Side-chain edits in a minibinder against a bacterial aminopeptidase

The target is a bacterial aminopeptidase, or possibly one domain of it. Its site combines a loop at the end of the chain, with exposed backbone, hydrophobic side chains and a positively charged tip, and a neighbouring helical surface.

Target sequence: MEPAQDRTIIPADYPELKQLVWSRDPLRPIPAEEAFSIYERNWRFVDERGLTRREADLIEDLARAFGGGVMLKSR

Starting binder, 86 residues: SLIADMLREVKAYKKRALALDLPPDEKREVRNIFDRFRRYVKLYARLRRGTASLAQKQAIQDRIQAKMADEYIQLQKEAKAYAASQ

In silico complex, binder last:
């Protein structure tokens, strides 16, 4: 089960991602690779200390699948 | 090599960012930001050296470059705000 490349993500299920896609319908699924890009490009706006375990696990999975095990967190 | 070019670019961005008119505590943060990018370049080199296609290597370079450019733009805005507050 390595479906990360094919996985879709519903932003409404993930508090920080929901805020990052504020201009979109949060109930509309997005591709997992897009979610990774959104997190990485907007990491400065993510409340890392307030991440739920579920969202932190998602972010780790996305970094493994799409970032070579790395999410670029400059701040 | 691609890795050497990326490290040179990180160093160049760091130098430009440290030249911005920022408070001393922000300059410490600038050093941390670009030291982190240097570590990402080295980590990428270790994890992907033998298995990545040219396209995959270019995509990682593009990700790192884009992220550095965005940070530099943000630091320029902060420097402008700092100057206006003086």
């Amino acid at each position: 089960m390595e479906p990360a490349q094919d996985r879709t993500i519903i932003p409404a299920d993930y508090p920080e991602l929901k805020q990052l896609v504020w201009s979109r319908d949060p109930l509309r699924p997005i591709p997992a690779e897009e979610a990774f890009s959104i997190y990485e490009r907007n990491w400065r706006f993510v409340d890392e200390r307030g991440l739920t375990r579920r969202e932190a696990d998602l972010i780790e999975d996305l970094a493994r699948a799409f970032g070579g095990g790395v999410m670029l967190k400059s701040r | 090599s691609l890795i050497a070019d990326m490290l040179r670019e990180v160093k160049a961005y760091k130098k430009r960012a440290l030249a911005l008119d920022l408070p001393p505590d922000e300059k410490r943060e600038v050093r941390n930001i670009f030291d982190r990018f240097r570590r990402y370049v080295k980590l990428y080199a270790r994890l992907r050296r033998g298995t990545a296609s040219l396209a995959q290597k270019q995509a990682i370079q593009d990700r790192i470059q884009a992220k550095m450019a965005d940070e530099y733009i943000q630091l320029q805005k902060e420097a402008k705000a700092y100057a206006a507050s003086q």

The target loop runs from Gly67, Gly68 and Gly69 through Val70, Met71 and Leu72 to Lys73, Ser74 and Arg75. Nearby target helices supply Phe36, Glu40, Arg41 and Arg44. The binder meets this site with its second and third helices. All structures and binding outcomes here are computed rather than measured. Each candidate is made from the running best, initially the starting binder, and compared with it.

Tyr40→Gln raises computed binding and is carried forward. On the binder's second helix, the tyrosine lies against target Val70 and Leu72 and hydrogen-bonds to the backbone of Lys73. Glutamine gives up Val70 but keeps the other interactions. Elsewhere, binder Arg36 trades its hydrogen bond to target Lys73 for packing, and binder Lys67 is no longer close to the like charge of target Arg44. Reduced repulsion may contribute, and the aromatic ring appears dispensable.

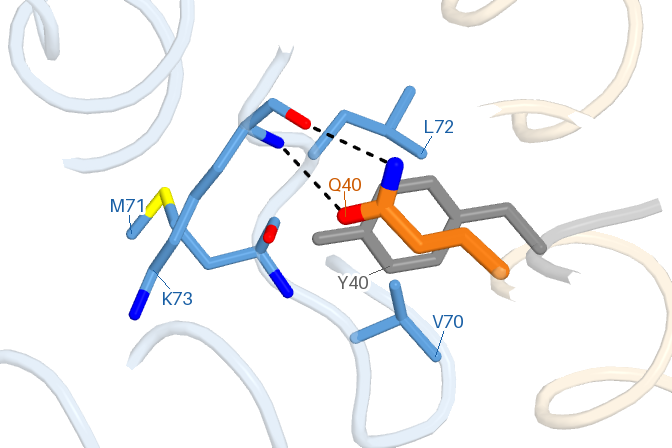
Tyr40→Gln, with the old side chain in gray, the new one in orange, and target Val70, Met71, Leu72 and Lys73 in blue. In every panel, a dashed line is a polar contact in that particular model; the text follows the consensus of the predictions, so the two can differ.

Ile33→Phe leaves predicted affinity about the same, so isoleucine stays. Either side chain rests against target Ser74 and Arg75 from the second helix. Nearby contacts shuffle, with binder Phe37 moving from target Ser74 to Leu72, but the extra bulk brings no evident benefit.

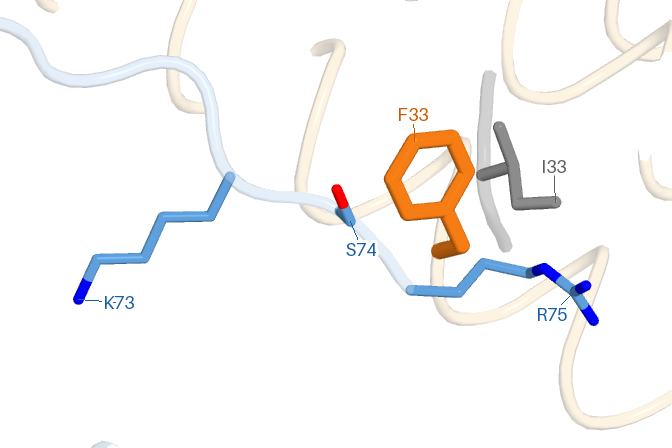
Ile33→Phe beside target Lys73, Ser74 and Arg75.

With Ile60→Phe, computed binding goes up sharply, and this candidate becomes the running best. Isoleucine, on the third helix, only grazes target Leu72, whereas phenylalanine lies against both Val70 and Leu72. The larger ring probably covers hydrophobic surface that isoleucine cannot reach. Binder Gln40 also picks up target Val70, while binder Arg36 gains a salt bridge to target Glu48 and recovers its bond to the Lys73 backbone.

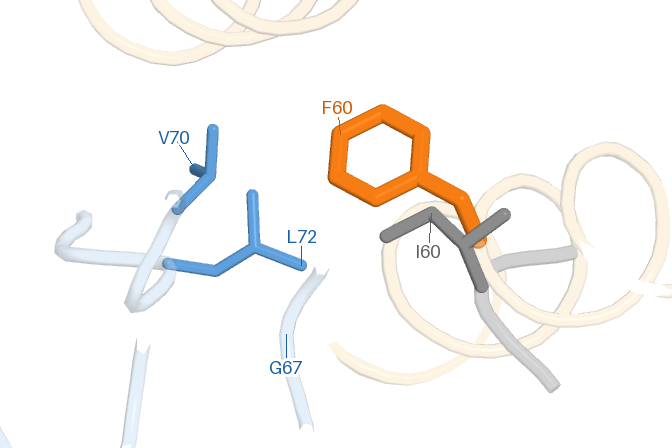
Ile60→Phe with target Gly67, Val70 and Leu72.

Glu71→Asp scores far below the running best. The third-helix glutamate hydrogen-bonds to target Ser74, forms a salt bridge with Arg75 and packs against both. Aspartate retains only the hydrogen bond. It has the same charge but is one methylene shorter, which suggests that reach matters here. A new salt bridge from binder Glu26 to target Arg75 does not make up the difference.

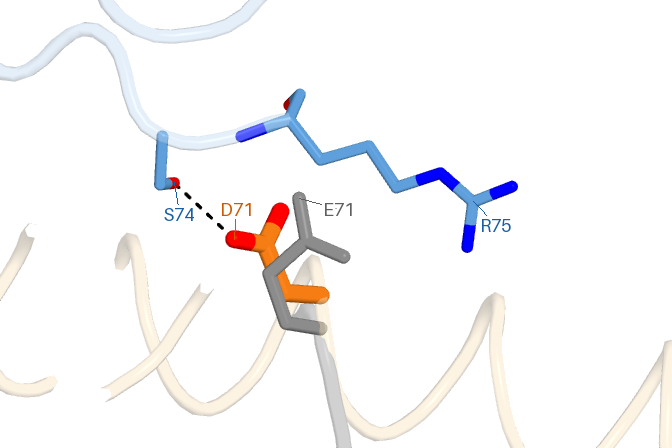
Glu71→Asp next to target Ser74 and Arg75.

Gln74→Val makes little difference to computed binding and is not kept. Glutamine on the third helix leans on target Arg44, while valine only brushes Arg44 and Arg75. The salt bridges from binder Arg36 to target Glu48 and from binder Glu78 to target Arg75 also disappear, so neither seems essential.

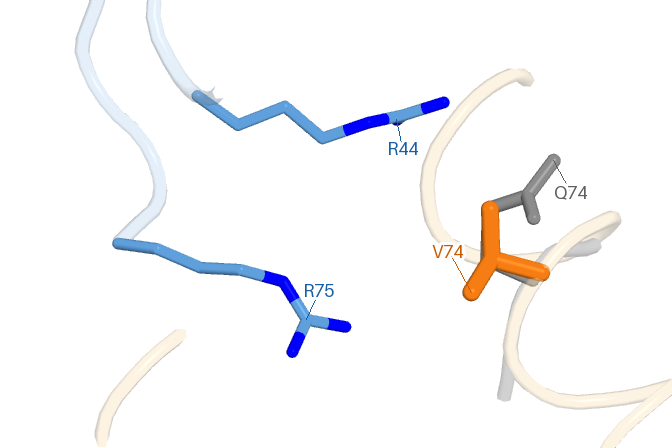
Gln74→Val near target Arg44 and Arg75.

Predicted affinity is lower for Lys67→Val/Glu71→Trp. Both edits are on the third helix. Valine touches target Glu40 and Leu72, but its side chain cannot make the lysine's hydrogen bond to the Glu40 backbone. Tryptophan lies against target Arg44 and Arg75, without the glutamate's bond to Ser74 or its salt bridge. Trading polar interactions for packing plausibly explains the decline, though the cost cannot be divided between the edits.

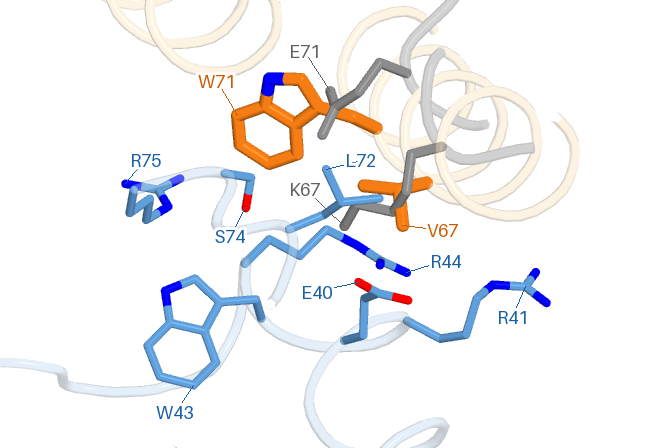
Lys67→Val/Glu71→Trp among target Glu40, Arg44, Leu72, Ser74 and Arg75.

Phe60→Tyr/Glu71→Trp sends computed binding far down. The binder cannot be placed reliably on the target, so there are no new contacts to read. The edits add a hydroxyl to the ring that meets target Val70 and Leu72, and remove an acidic partner of Arg75. The previous candidate still docks with Trp71, which casts some suspicion on the tyrosine without isolating it.

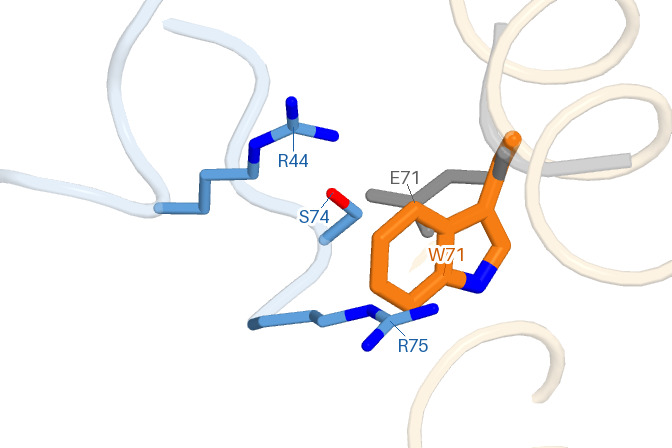
Glu71→Trp, with the variant laid onto the earlier design's pose, beside target Arg44, Ser74 and Arg75.

Glu29→Val/Leu47→Phe is expected to reduce affinity greatly. On the second helix, Glu29 has only a glancing contact with target Arg75, and Leu47 sits against target Gly69. Neither replacement keeps a consistent contact, and binder Arg36 loses its packing against target Ser74. These modest changes do not fully explain so large a drop.

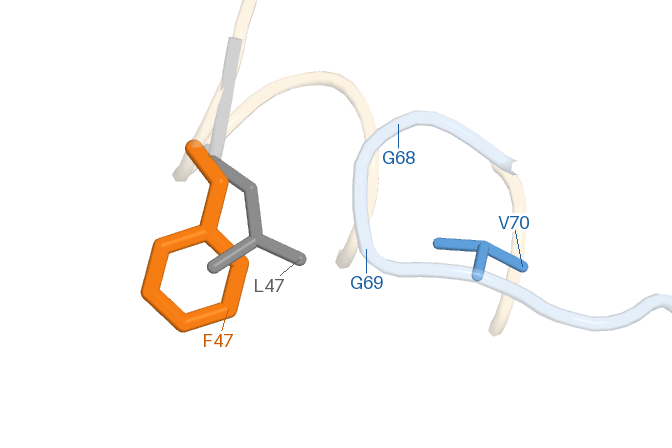
Leu47→Phe alongside target Gly68, Gly69 and Val70.

For Leu75→Glu, predicted affinity is much lower. The third-helix leucine hardly reaches target Arg75, and an acid near that arginine might look attractive, yet no dependable complex emerges. The contacts do not explain why. One possibility is that the leucine supports the binder's own fold.

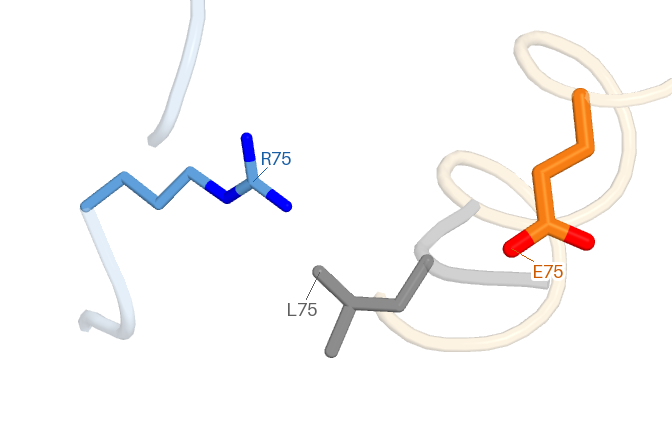
Leu75→Glu near target Arg75, with the variant superimposed on the earlier design's pose.

Lys67→Tyr/Gln74→Tyr scores far below the running best. Binder Tyr67 hydrogen-bonds to target Glu40 and spreads over Glu40, Arg41, Leu72 and Ser74, while binder Tyr74 meets target Arg75 in place of Arg44. Meanwhile, binder Ile33 and Arg36 both lose their packing against target Ser74. The rings may disturb how the loop sits against the second helix, so a side chain can touch more of the target while the design as a whole fares worse.

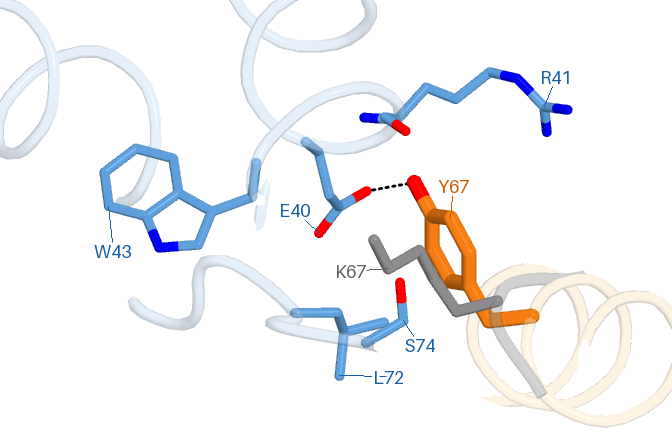
Lys67→Tyr with target Glu40, Arg41, Trp43, Leu72 and Ser74.

Computed binding goes down with Leu47→Gln/Arg48→Lys. These second-helix positions face the target's glycine stretch. Lysine preserves the arginine's contact with Gly68, but glutamine only skims Gly68 and Gly69, where leucine rests on Gly69. Binder Arg36 also loses its bonds to target Glu48 and Lys73. Looser cover of the glycines is a possible cause, although neither edit is tested alone.

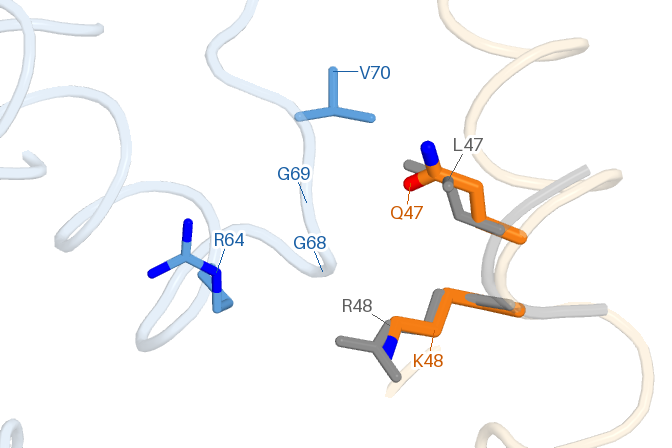
Leu47→Gln/Arg48→Lys beside target Arg64, Gly68, Gly69 and Val70.

Arg63→Leu lowers predicted affinity by a wide margin. From the third helix, the arginine packs against target Phe36 and Gly67, forms a salt bridge with Glu40, and hydrogen-bonds to the backbones of Gly67 and Val70. Leucine's side chain can supply none of those polar interactions, and the binder's placement becomes uncertain. The arginine probably acts as an anchor, engaging the target's helix and loop together.

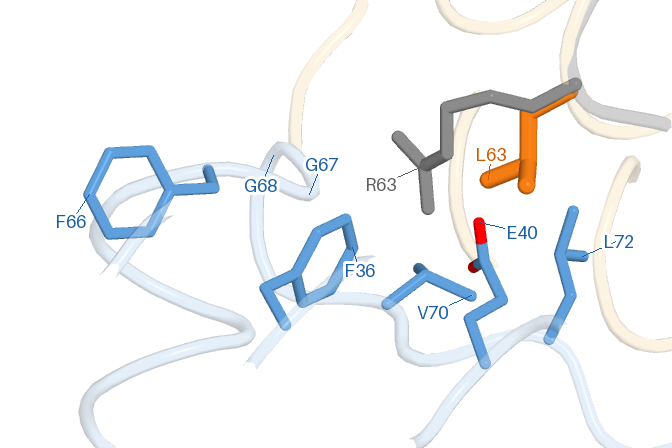
Arg63→Leu, overlaid on the earlier design's pose, with target Phe36, Glu40, Gly67 and Val70.

Ile33→Thr/Arg36→Ala brings a large fall in computed binding. Threonine keeps contact with target Arg75 but loses Ser74. Alanine scarcely reaches Ser74 and gives up the arginine's salt bridge to target Glu48 and its hydrogen bonds to the Lys73 and Arg75 backbones. Binder Glu71 also lets go of target Ser74. Together, the smaller side chains seem to leave the loop's tip poorly supported.

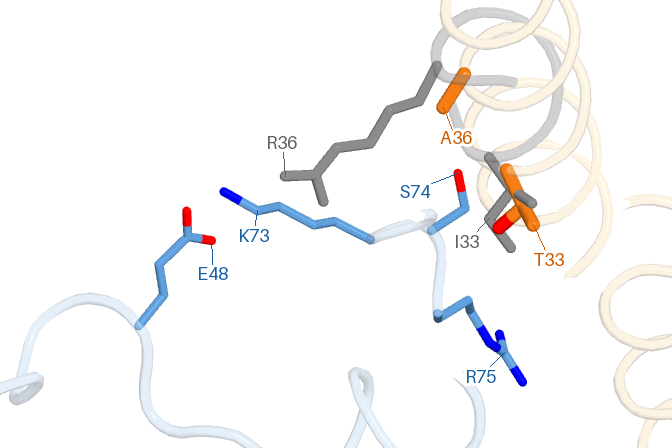
Ile33→Thr/Arg36→Ala with target Glu48, Lys73, Ser74 and Arg75.

Arg48→Asn/Ile64→Leu is expected to enhance affinity, and both edits join the running best. Asparagine stays against target Gly68 and adds a hydrogen bond to its backbone, which is easy for a short amide to approach because glycine has no side chain. Leucine, on the third helix, meets target Leu72 as isoleucine does. Binder Tyr44 gains contact with target Gly68 and binder Asp70 pairs with target Arg41, while binder Arg36 loses its bonds to target Glu48 and Lys73. The new backbone bond is an appealing explanation, but the credit belongs to the pair.

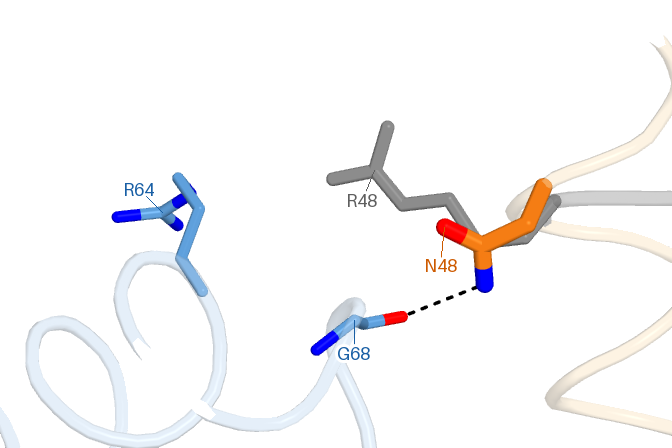
Arg48→Asn next to target Arg64 and Gly68.

Ile33→Gln/Arg63→Trp scores far below this running best, and the prediction settles on no trustworthy arrangement. A polar side chain replaces the isoleucine beside target Ser74 and Arg75, and a bulky neutral ring replaces the arginine that pairs with target Glu40. The result agrees with an anchoring role for binder Arg63, though the glutamine may contribute too.

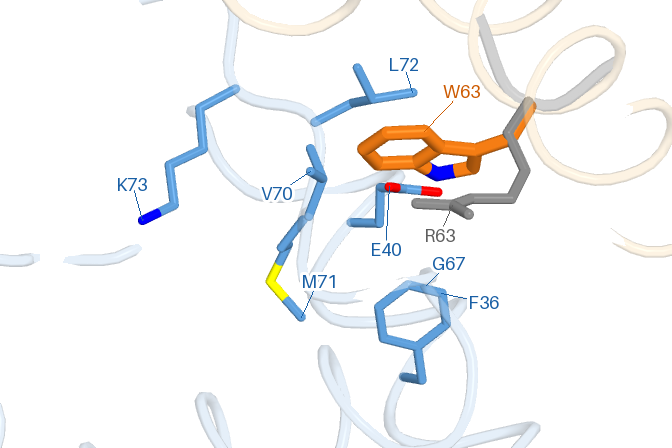
Arg63→Trp, placed on the earlier design's pose, among target Phe36, Glu40, Gly67, Val70 and Leu72.

With Arg36→Glu, predicted affinity is lower. In the running best, this second-helix arginine lies along target Lys73 and Ser74 and hydrogen-bonds to the backbone of Arg75. Glutamate finds no lasting contact, and binder Ile33 slips off target Ser74. Although the loop's tip is positive, this position seems to need a hydrogen-bond donor for the backbone, which a carboxylate cannot provide.

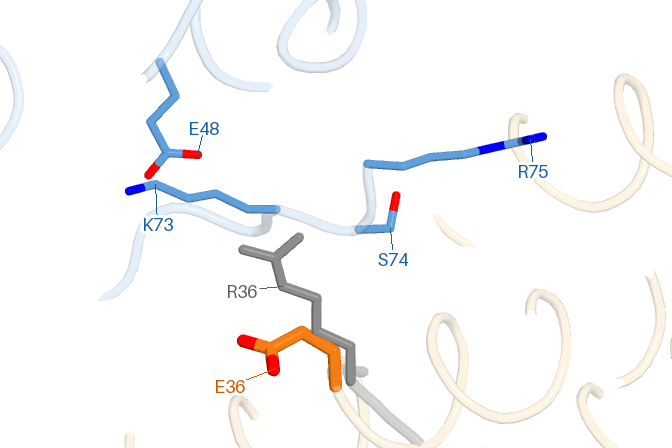
Arg36→Glu near target Glu48, Lys73, Ser74 and Arg75.

Computed binding drops steeply for Arg36→Ile/Asn48→Tyr. Tyrosine keeps the packing and backbone hydrogen bond at target Gly68, although binder Tyr44 loses its contact there. Isoleucine touches only target Ser74, giving up Lys73 and the Arg75 backbone bond. Both ends of the loop appear less well held, and either edit could be responsible.

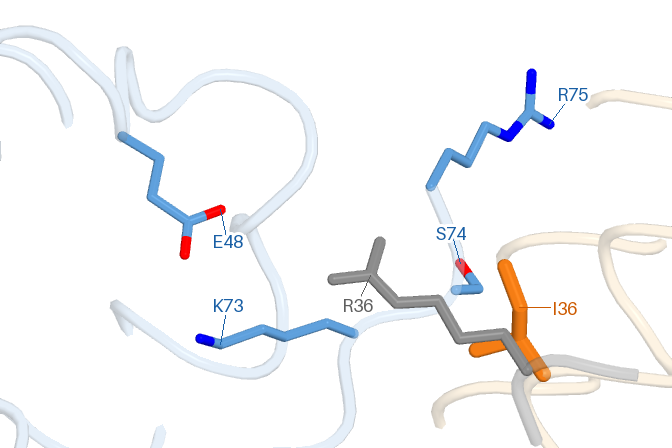
Arg36→Ile beside target Glu48, Lys73, Ser74 and Arg75.

Arg36→Lys scores about level with the running best, which keeps its arginine. Lysine no longer rests on target Ser74, but it preserves the Lys73 contact and the hydrogen bond to the Arg75 backbone. This supports the inference that a long, positively charged donor suits the position.

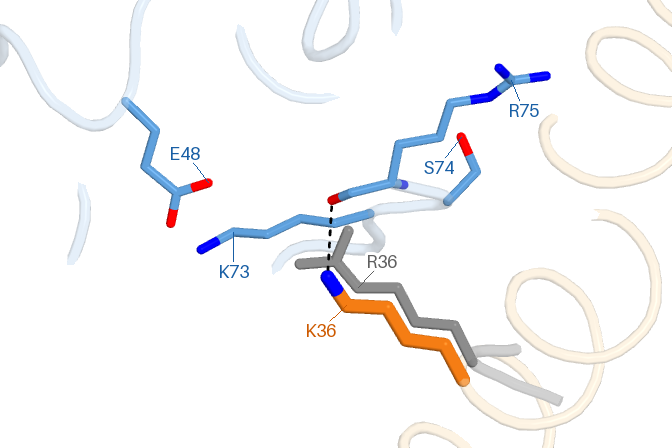
Arg36→Lys with target Glu48, Lys73, Ser74 and Arg75.

Tyr44→Trp leaves computed binding essentially unchanged and is not carried forward. Both rings cover target Gly68 and Val70 from the second helix. Tryptophan adds a hydrogen bond to the backbone of target Gly67, but binder Phe60 loses contact with target Val70, so the gain and loss may cancel.

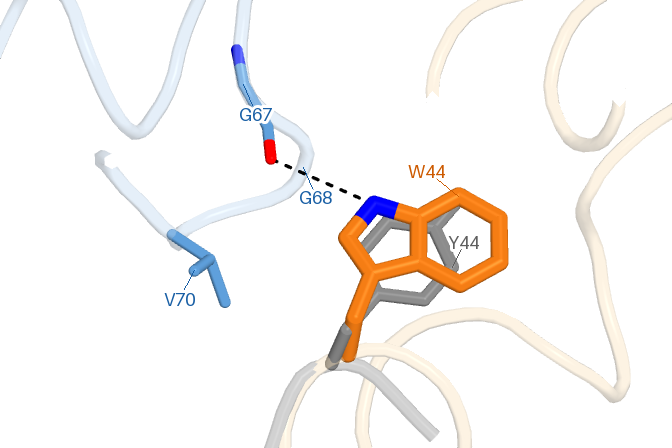
Tyr44→Trp alongside target Gly67, Gly68 and Val70.

The best design overall carries Tyr40→Gln/Arg48→Asn/Ile60→Phe/Ile64→Leu. Its predicted affinity is far higher than that of the starting binder, and its interface is modelled with confidence.

Final sequence: SLIADMLREVKAYKKRALALDLPPDEKREVRNIFDRFRRQVKLYARLNRGTASLAQKQAFQDRLQAKMADEYIQLQKEAKAYAASQ

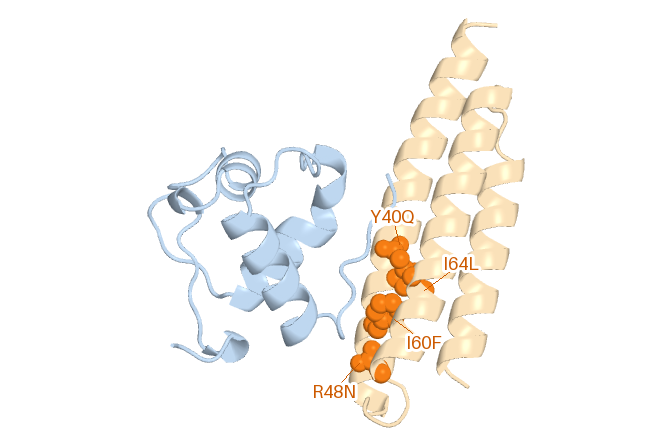
The whole final complex, with the target in pale blue, the binder in pale orange, and side chains that differ from the start as orange spheres.

The predictions favor a binder that covers the hydrophobic middle of the target loop and hydrogen-bonds to the backbone along it. Binder Phe60, against target Val70 and Leu72, gives the clearest gain. Binder Gln40 is preferred to tyrosine at the target's Lys73 backbone, and binder Asn48 and Leu64 are favored as a pair, meeting target Gly68 and Leu72 respectively. Among the binder's charged residues, the predictions favor Arg63 to link target Glu40 with the loop, Glu71 to reach target Ser74 and Arg75, and arginine or lysine at position 36 to bond to the backbone at the tip.

There is some latitude elsewhere on the binder, where Phe33, Trp44 and Val74 each leave computed binding about the same. The predictions argue against leucine at binder position 63, a shorter acid at 71, and glutamate at 36 or 75. Paired edits suggest, less firmly, keeping binder Leu47 and Lys67 and avoiding tyrosine at 60 or tryptophan at 71. Added bulk is generally disfavored when it comes at the expense of the polar bonds that hold the target loop.